Student: A phenylalanine on a loop of our target, an HPt domain-containing protein from Vibrionaceae, meets two different helices of the starting minibinder.

The target sequence is MEYNDTLFDLMVDNIPGINLNEGMKRFGGNKAKYLEILSLFLTSQVSAMEQLLTLDNNGEKAILAHSCKGAGGNIGAGEISAMADVLEEKYNAGDVVSECDVLVLQTMITDAIVRFDEILSHVTVEEILVSEEKIRPLEADLMQQLDALQVNLRNFDIGAHHTLTLLSKVLPRWCNQLDEFKNLKDAVNRFDFVIAEEYLIALKKKAE

The starting binder is SEVDEFLSEVFSMLILMAINLGDDSDYEEFFDEFDDIKDDDDLDDEEKYEKLIELIRELNEKFKKRRKS

A model of the two together, with the target as the first chain:
């Protein structure tokens, strides 16, 4: 999951419904971080739109549409955001929302993710094939940073994101490749700090 | 450049909160506040950094309140 400026340049004007230049404006020139967050948006919203087809409660559906509208409008997905707004208004009003109305939005999102994944696949082969770096104990300063992260999680402090960002840059590759680290990162991104601490404890055990 | 990295981190958190904690409509005002800080030409980097810290403090309070429900 390594995003870079070259990948951004390949995706500009090639992801339907996503204005990457507009969305990237708030990321301070950090194209890699933008692509990471865009990927999380697209994948989470595919799942959310599937839930619209199975949930019975219009209040719950309105919340999902509201999330899609808010995040989409701020990541350069203006068309997706506008459609989500239409659905949210209907759910809040108690109006009928057809399966076709939902599928229009779902199709916008899946078209974007299909193109994102196609372009991504051109550049990821090198990282999959590269290293069998040996597991070894982490340096004391890195273990101290993991301890600081654990304090953030225990206290429900959103500073956990900053600490994790710093850690991901300095941890050895074998540690970044662990399922425990991937799951820790995913849990922090979802603000599930209870689950995140469980994965952090497991990670620390492997790093001893 | 440090403030640019911090801007990207703060904005990333705002997007992730909108995605994962979206049952609270108040997140829209945080996006507006972020833009006001980022685009304010009268602020130097240190002043922007301090305002972003305050924004994170506000987000943290919101997040902790949600946890208690």
């Amino acid at each position: 999951m390594e995003y870079n400026d070259t990948l951004f340049d390949l995706m500009v004007d090639n992801i339907p419904g996503i204005n990457l230049n507009e969305g990237m404006k708030r990321f301070g020139g950090n194209k890699a971080k933008y692509l990471e967050i865009l990927s999380l948006f697209l994948t989470s919203q595919v799942s959310a739109m599937e839930q619209l087809l199975t949930l019975d409660n219009n209040g719950e559906k309105a919340i999902l549409a509201h999330s899609c509208k808010g995040a989409g409008g701020n990541i350069g997905a203006g068309e997706i955001s506008a459609m989500a707004d239409v659905l949210e208004e209907k759910y809040n009003a108690g109006d009928v929302v057809s399966e076709c109305d939902v599928l229009v939005l779902q199709t916008m999102i899946t078209d974007a993710i299909v193109r994102f994944d196609e372009i991504l696949s051109h550049v990821t082969v090198e990282e999959i094939l590269v290293s069998e770096e040996k597991i070894r104990p982490l340096e004391a300063d890195l273990m101290q940073q993991l301890d600081a992260l654990q304090v953030n999680l225990r206290n429900f402090d959103i500073g956990a994101h900053h600490t994790l960002t710093l850690l991901s840059k300095v941890l050895p590759r074998w540690c970044n490749q662990l399922d425990e680290f991937k799951n820790l990162k995913d849990a922090v991104n979802r603000f599930d700090f209870v689950i995140a601490e469980e994965y952090l404890i497991a990670l620390k055990k492997k790093a001893e | 450049s440090e403030v640019d990295e911090f801007l990207s981190e703060v904005f990333s958190m705002l997007i992730l909160m909108a995605i994962n904690l979206g049952d609270d409509s108040d997140y829209e005002e945080f996006f507006d506040e972020f833009d006001d800080i980022k685009d304010d030409d009268d602020l130097d980097d240190e002043e922007k950094y301090e305002k972003l810290i305050e924004l994170i403090r506000e987000l943290n309070e919101k997040f902790k309140k949600r946890r208690k429900s």

How should I read what happens around that residue?

Tutor: That is the target's F191. Every structure and binding outcome here is computed, not measured. Mutations are always in the binder, and the residues they touch are the target's. Each design is built from and compared with the best so far, the reference.

Student: Binder F31 rests on target N74, and R67 on F156. Which way is affinity predicted to shift with F31->Q and R67->W?

Tutor: Downward, so the start remains the reference. Q31 hydrogen-bonds to N74 and W67 still meets F156, but some packing on the target's R26 and A71 disappears. That may outweigh the new bond, though either mutation could be responsible.

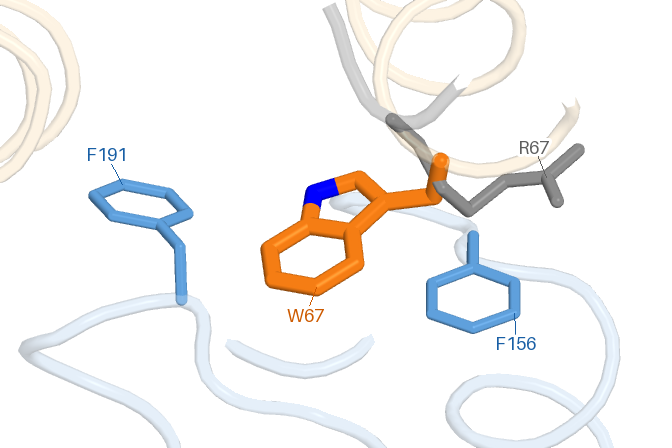
R67->W beside target F156 and F191, with the old side chain gray, the new one orange and target residues blue. Throughout, dashed lines are the polar contacts of just the one model drawn; a bond that most other predictions lack is treated as absent in the text.

Student: D24 grazes target H66, and D35 forms a salt bridge with R26. Would D24->S with D35->W leave predicted binding unaffected?

Tutor: No, it drops sharply. S24 hydrogen-bonds to S67, while W35 lies against R26 and bonds to N74. Tryptophan cannot balance arginine's positive charge, so the lost salt bridge is a plausible cause.

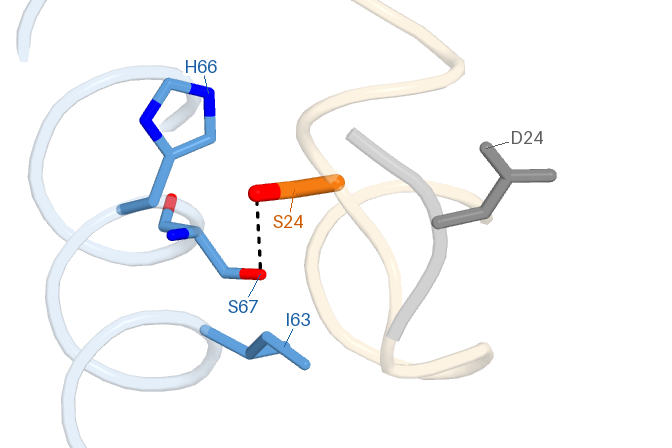
D24->S near target I63, H66 and S67, with the old binder laid onto the new pose.

Student: M13 touches target I158 and H161, and S25 skims H66. True or false: M13->Y with S25->L is predicted to bind less tightly than the reference.

Tutor: True. Y13 contacts F191 instead, and L25's backbone bonds to H66. Binder M17 and L21 both lose F191, suggesting that the tyrosine displaces its neighbors.

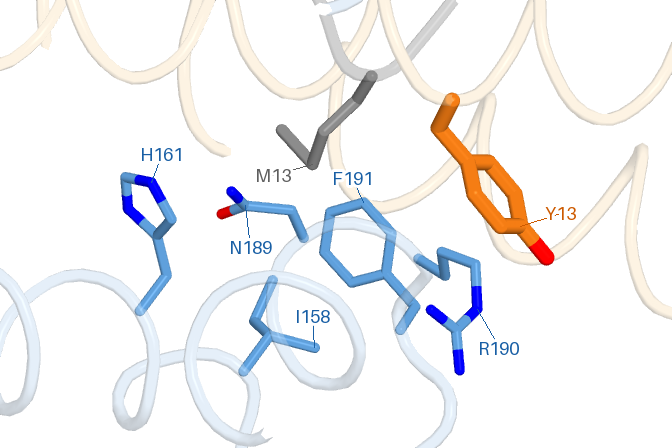
M13->Y among target I158, H161 and F191.

Student: L21, in a loop, touches target F191, and K38, in the second helix, touches R26. Where do L21->Y and K38->Y send predicted affinity?

Tutor: Upward, and this design becomes the reference. Both tyrosines keep those partners, Y38 adds a hydrogen bond to the K25 backbone, and binder I19's backbone bonds to S67. Combining a ring for packing with a polar tip may suit position 38, but neither mutation is tested alone.

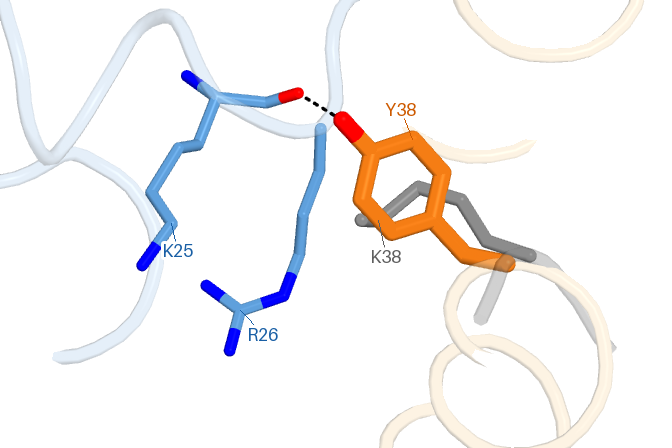
K38->Y beside target K25 and R26.

Student: F11 lies against target R26, F27 and N74, and G22's backbone bonds to S67. Is modelled binding unaffected by F11->A with G22->P?

Tutor: Yes, essentially, and the reference stays. A11 keeps only F27, and P22 touches L64. New contacts from binder L7 to G28, and from binder Y27 to H66 and S67, may make up for the missing ring.

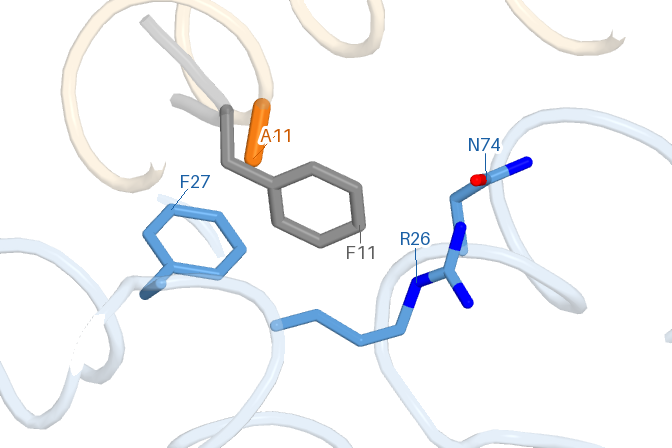
F11->A near target R26, F27 and N74.

Student: In the first helix, L16 meets target I37, N189 and F191, and M17 meets I158 and F191. True or false: L16->I with M17->K weakens predicted binding.

Tutor: True, by a wide margin. I16 trades F191 for L40, K17 keeps only F191, and binder E9 and N20 lose hydrogen bonds. A side chain branched near the backbone may fit poorly here, or lysine's charge may be costly in such greasy surroundings.

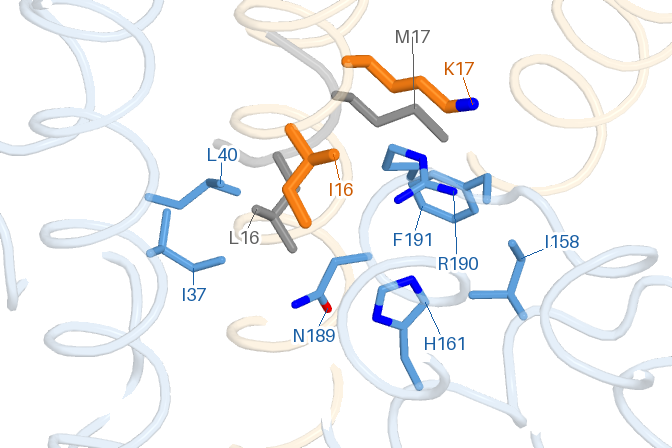
L16->I and M17->K among target I37, L40, I158 and F191.

Student: S12 touches target K33 and I37, and Y21 rests on F191. How is affinity expected to move with S12->E and Y21->V?

Tutor: Downward. E12 gains a salt bridge with K33 and a hydrogen bond to H161, and V21 still reaches F191. However, binder D4, S8 and I15 lose contacts with G28, N30 and I75, respectively, so the first helix may sit less well.

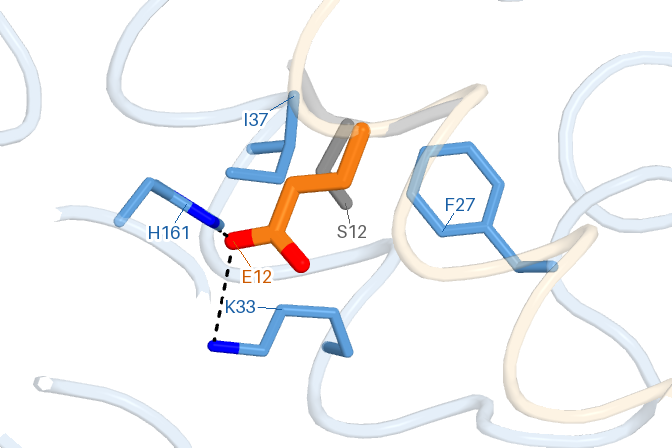
S12->E near target K33, I37 and H161.

Student: With Y21 on target F191 and D35 paired with R26, would Y21->I and D35->F leave computed binding unchanged?

Tutor: No, it falls steeply. Both new side chains touch the same partners, but the salt bridge is gone, as is packing on target A71. This again suggests that R26 favors an acid over a ring, although I21 may share the blame.

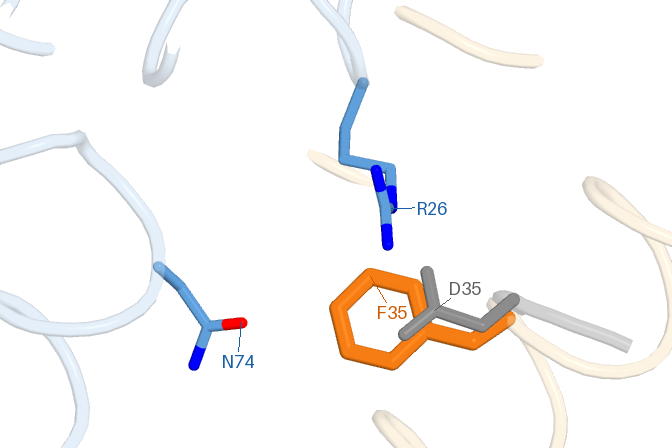
D35->F beside target R26 and N74.

Student: Take Y21 again, on target F191, and R67, on F156. True or false: Y21->M with R67->Y loosens predicted binding.

Tutor: False; it is roughly equal, and neither mutation is kept. M21 holds on to F191, and Y67 keeps F156 while bonding to the F191 backbone. Flexible methionine may be an adequate substitute for the ring at 21.

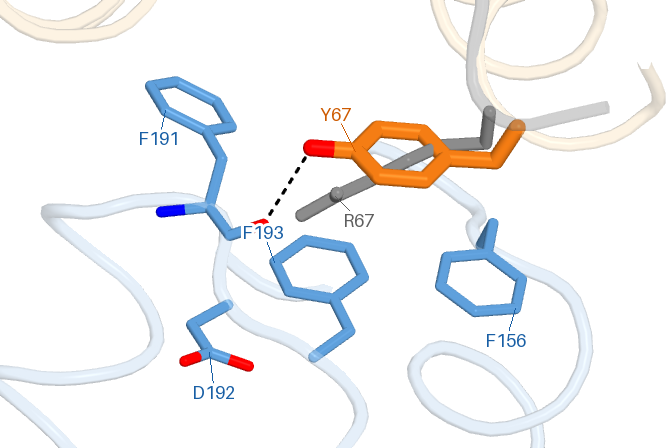
R67->Y near target F156, F191 and F193.

Student: D4 touches target G28, and I15 nestles among I37, N74 and I75. What is the predicted direction for D4->E with I15->R?

Tutor: Far downward. The variant has no reliably predicted placement, so its contacts cannot be read. Putting a long, charged side chain between two isoleucines seems a likelier cause than lengthening an acid.

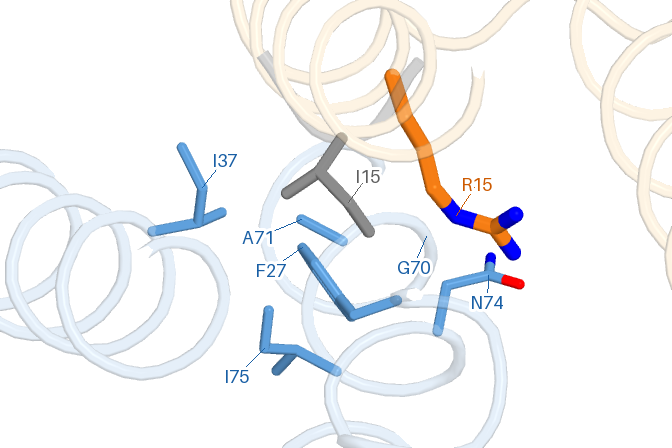
I15->R near target I37, N74 and I75, with the variant laid onto the earlier design's pose.

Student: F31 meets target N74, and F63, in the third helix, meets F156, F191 and F193. Is predicted binding indifferent to F31->T with F63->L?

Tutor: No, it weakens greatly, and how the binder would sit is uncertain. Leucine may fill that aromatic cluster less well, but two rings go at once, and there are no trustworthy contacts to separate their effects.

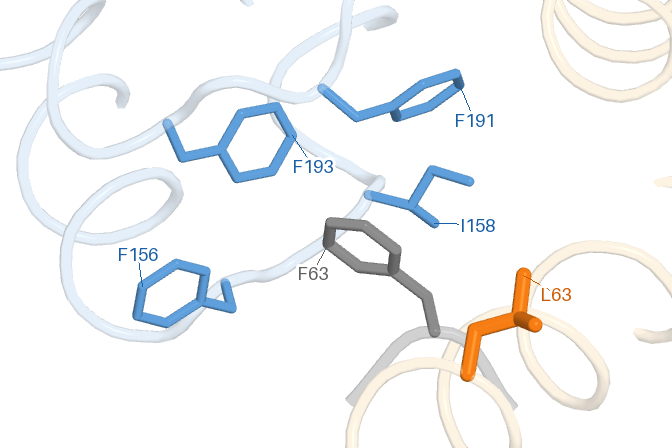
F63->L among target F156, F191 and F193, with the variant laid onto the earlier design's pose.

Student: F6 has no lasting contact with the target, and R67 leans on F156. True or false: F6->L with R67->K is expected to bind less tightly.

Tutor: False; it is expected to bind more tightly, and becomes the reference. K67 keeps F156 and hydrogen-bonds to the F191 backbone. L6 still has no steady partner, though neighboring L7 gains target G28. The bond may help, yet Y67 makes it too in a design that gains nothing, so L6 could also matter.

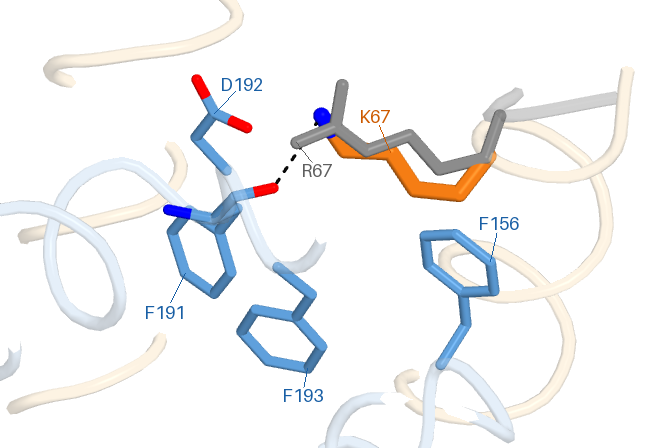
R67->K near target F156, F191 and F193.

Student: N20 bonds to the target's N189 backbone and touches R190 and F191. N60 bonds to D157 and the I158 backbone. Which way do N20->F and N60->F push modelled affinity?

Tutor: Downward. F20 lies on N189 and R190, and F60 on F156, I158, F191 and F193, but the asparagines' hydrogen bonds vanish. Binder F63 also loses F156 and F193, so the added ring at 60 may be competing with it.

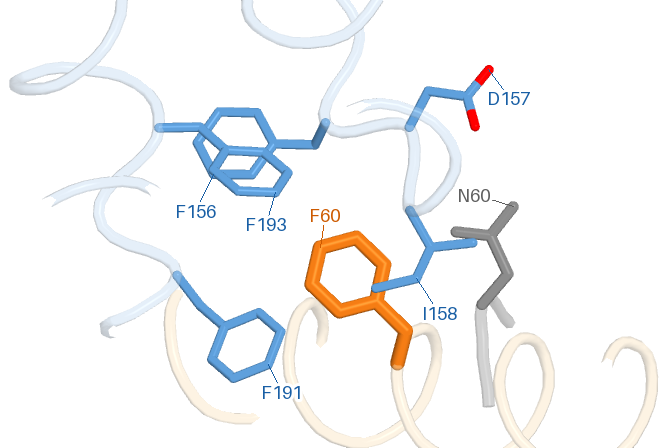
N60->F among target F156, D157, I158 and F193.

Student: E5 has no steady partner in this reference, and S12 touches target I37. Would E5->D with S12->G leave predicted binding as it is?

Tutor: Yes, essentially, so the reference stands. D5 remains unengaged, and G12 only brushes F27 and I37. Added packing by binder S8, M13 and I15 may compensate.

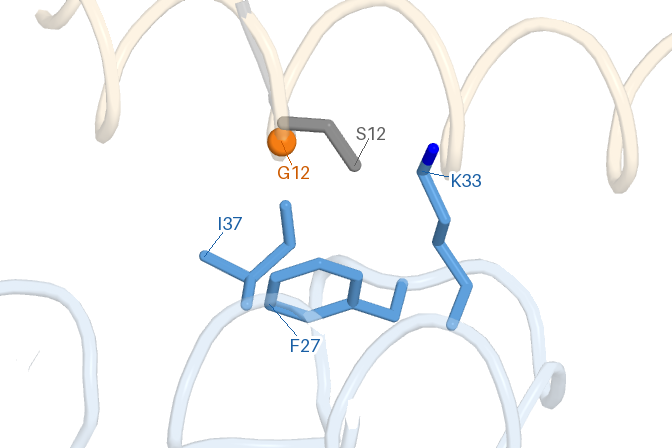
S12->G near target F27, K33 and I37.

Student: S8 touches target F27 and bonds to N30, while the binder's own Y27 makes no consistent contact. True or false: S8->A with Y27->F lowers predicted affinity.

Tutor: False; it is about equal, and neither is carried forward. A8 rests against target F27 and N30, and the binder's F27 finds no steady partner. The serine's hydrogen bond seems dispensable.

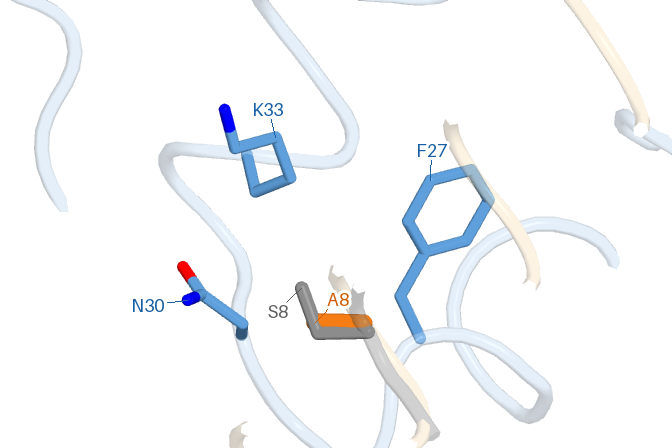
S8->A beside target F27 and N30.

Student: I19 touches target F41, and its backbone bonds to S67. Where does computed affinity go when I19->M accompanies that same S8->A?

Tutor: In neither direction, so the reference holds. A8 behaves as before, and M19 keeps both interactions while reaching L40. This spot apparently accepts either hydrophobic shape.

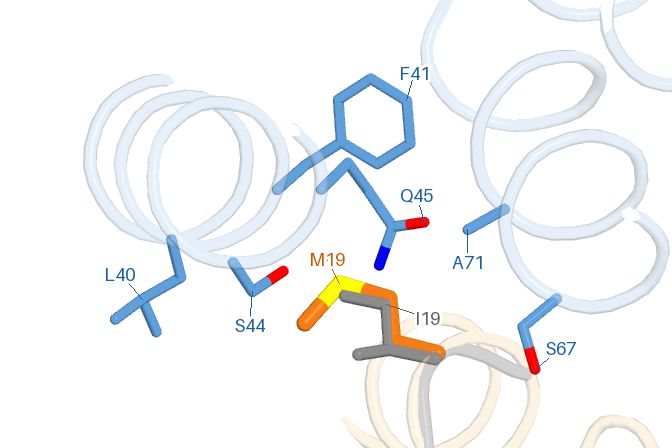
I19->M near target L40, F41 and S67.

Student: F31 sits on target N74, and N60 bonds to D157 and the I158 backbone. Would predicted binding be unaffected by F31->M with N60->R?

Tutor: No, it drops. M31 still meets N74, and R60 forms a salt bridge with D157 and touches I158, but no longer bonds to its backbone. Asparagine's short amide may fit better than a charge, though the lost ring at 31 could contribute.

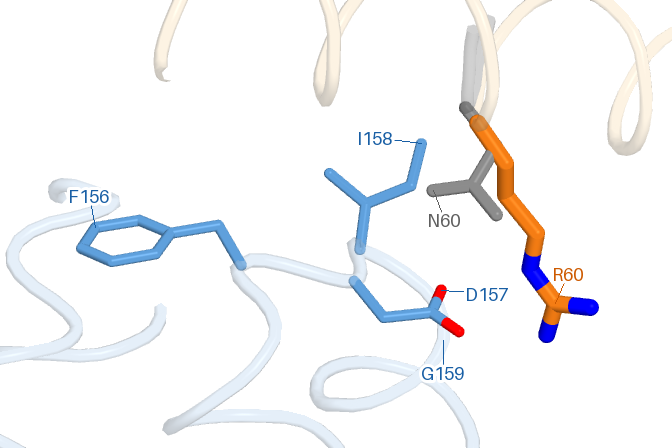
N60->R beside target D157 and I158.

Student: D4 contacts target G28, and I15 contacts I37, N74 and I75. True or false: D4->H with I15->Y binds less tightly in the predictions.

Tutor: True, far less. H4 keeps G28, while Y15 adds F41 and A71 and bonds to the A71 backbone. Meanwhile binder L7, E9 and I19 lose interactions, suggesting that the bulky ring nudges the first helix out of place.

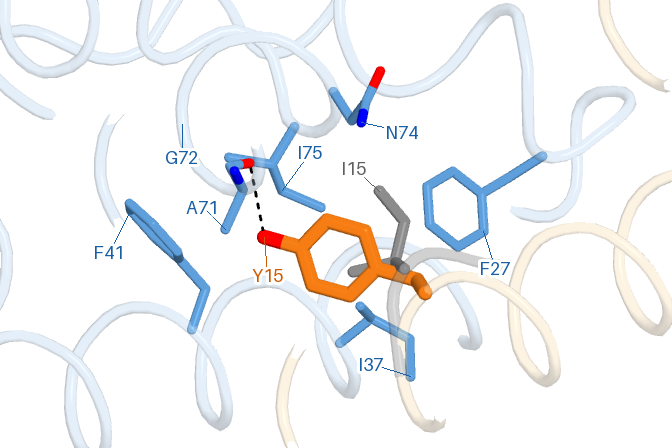
I15->Y among target I37, F41, A71, N74 and I75.

Student: Which design comes out best overall?

Tutor: The one carrying F6->L, L21->Y, K38->Y and R67->K. It is predicted to bind far better than the start, with a confidently modelled interface.

Its sequence is SEVDELLSEVFSMLILMAINYGDDSDYEEFFDEFDDIYDDDDLDDEEKYEKLIELIRELNEKFKKRKKS

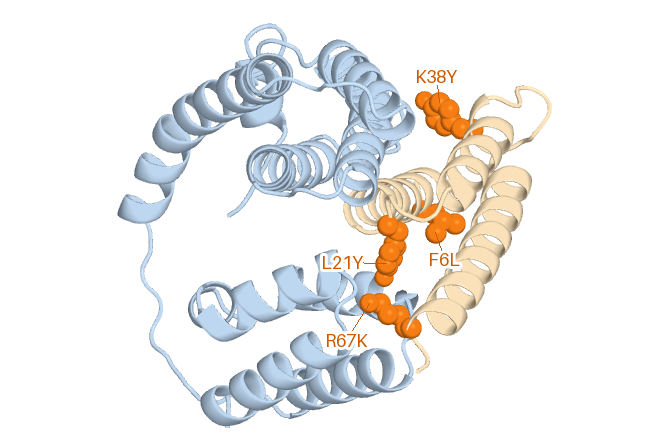
The whole final complex, with the target pale blue, the binder pale orange and side chains that differ from the start as orange spheres.

Student: What does this target want from a binder?

Tutor: The mutations come in pairs, so lessons about single positions are inferences. The predictions favor a hydrophobic face on the binder's first helix: compact I15 against target I37 and I75, M13 against I158, and L16 and M17 against F191. On the third helix, they favor aromatic F63 among the target's phenylalanines and a short amide at 60, bonding to D157 and I158. On the second, they favor keeping F31 by N74 and an acid at 35 for R26.

Around that core, they favor tyrosines at binder positions 21 and 38 and lysine at 67, the latter two reaching the target's backbone. Positions 8, 11 and 12 appear to tolerate smaller residues, and 19 and 21 methionine. The predictions argue against charge or bulk at 15, rings at 13, 35 or 60, and disturbing 16 and 17 together. Even a new salt bridge or hydrogen bond can accompany weaker predicted binding when existing contacts are lost.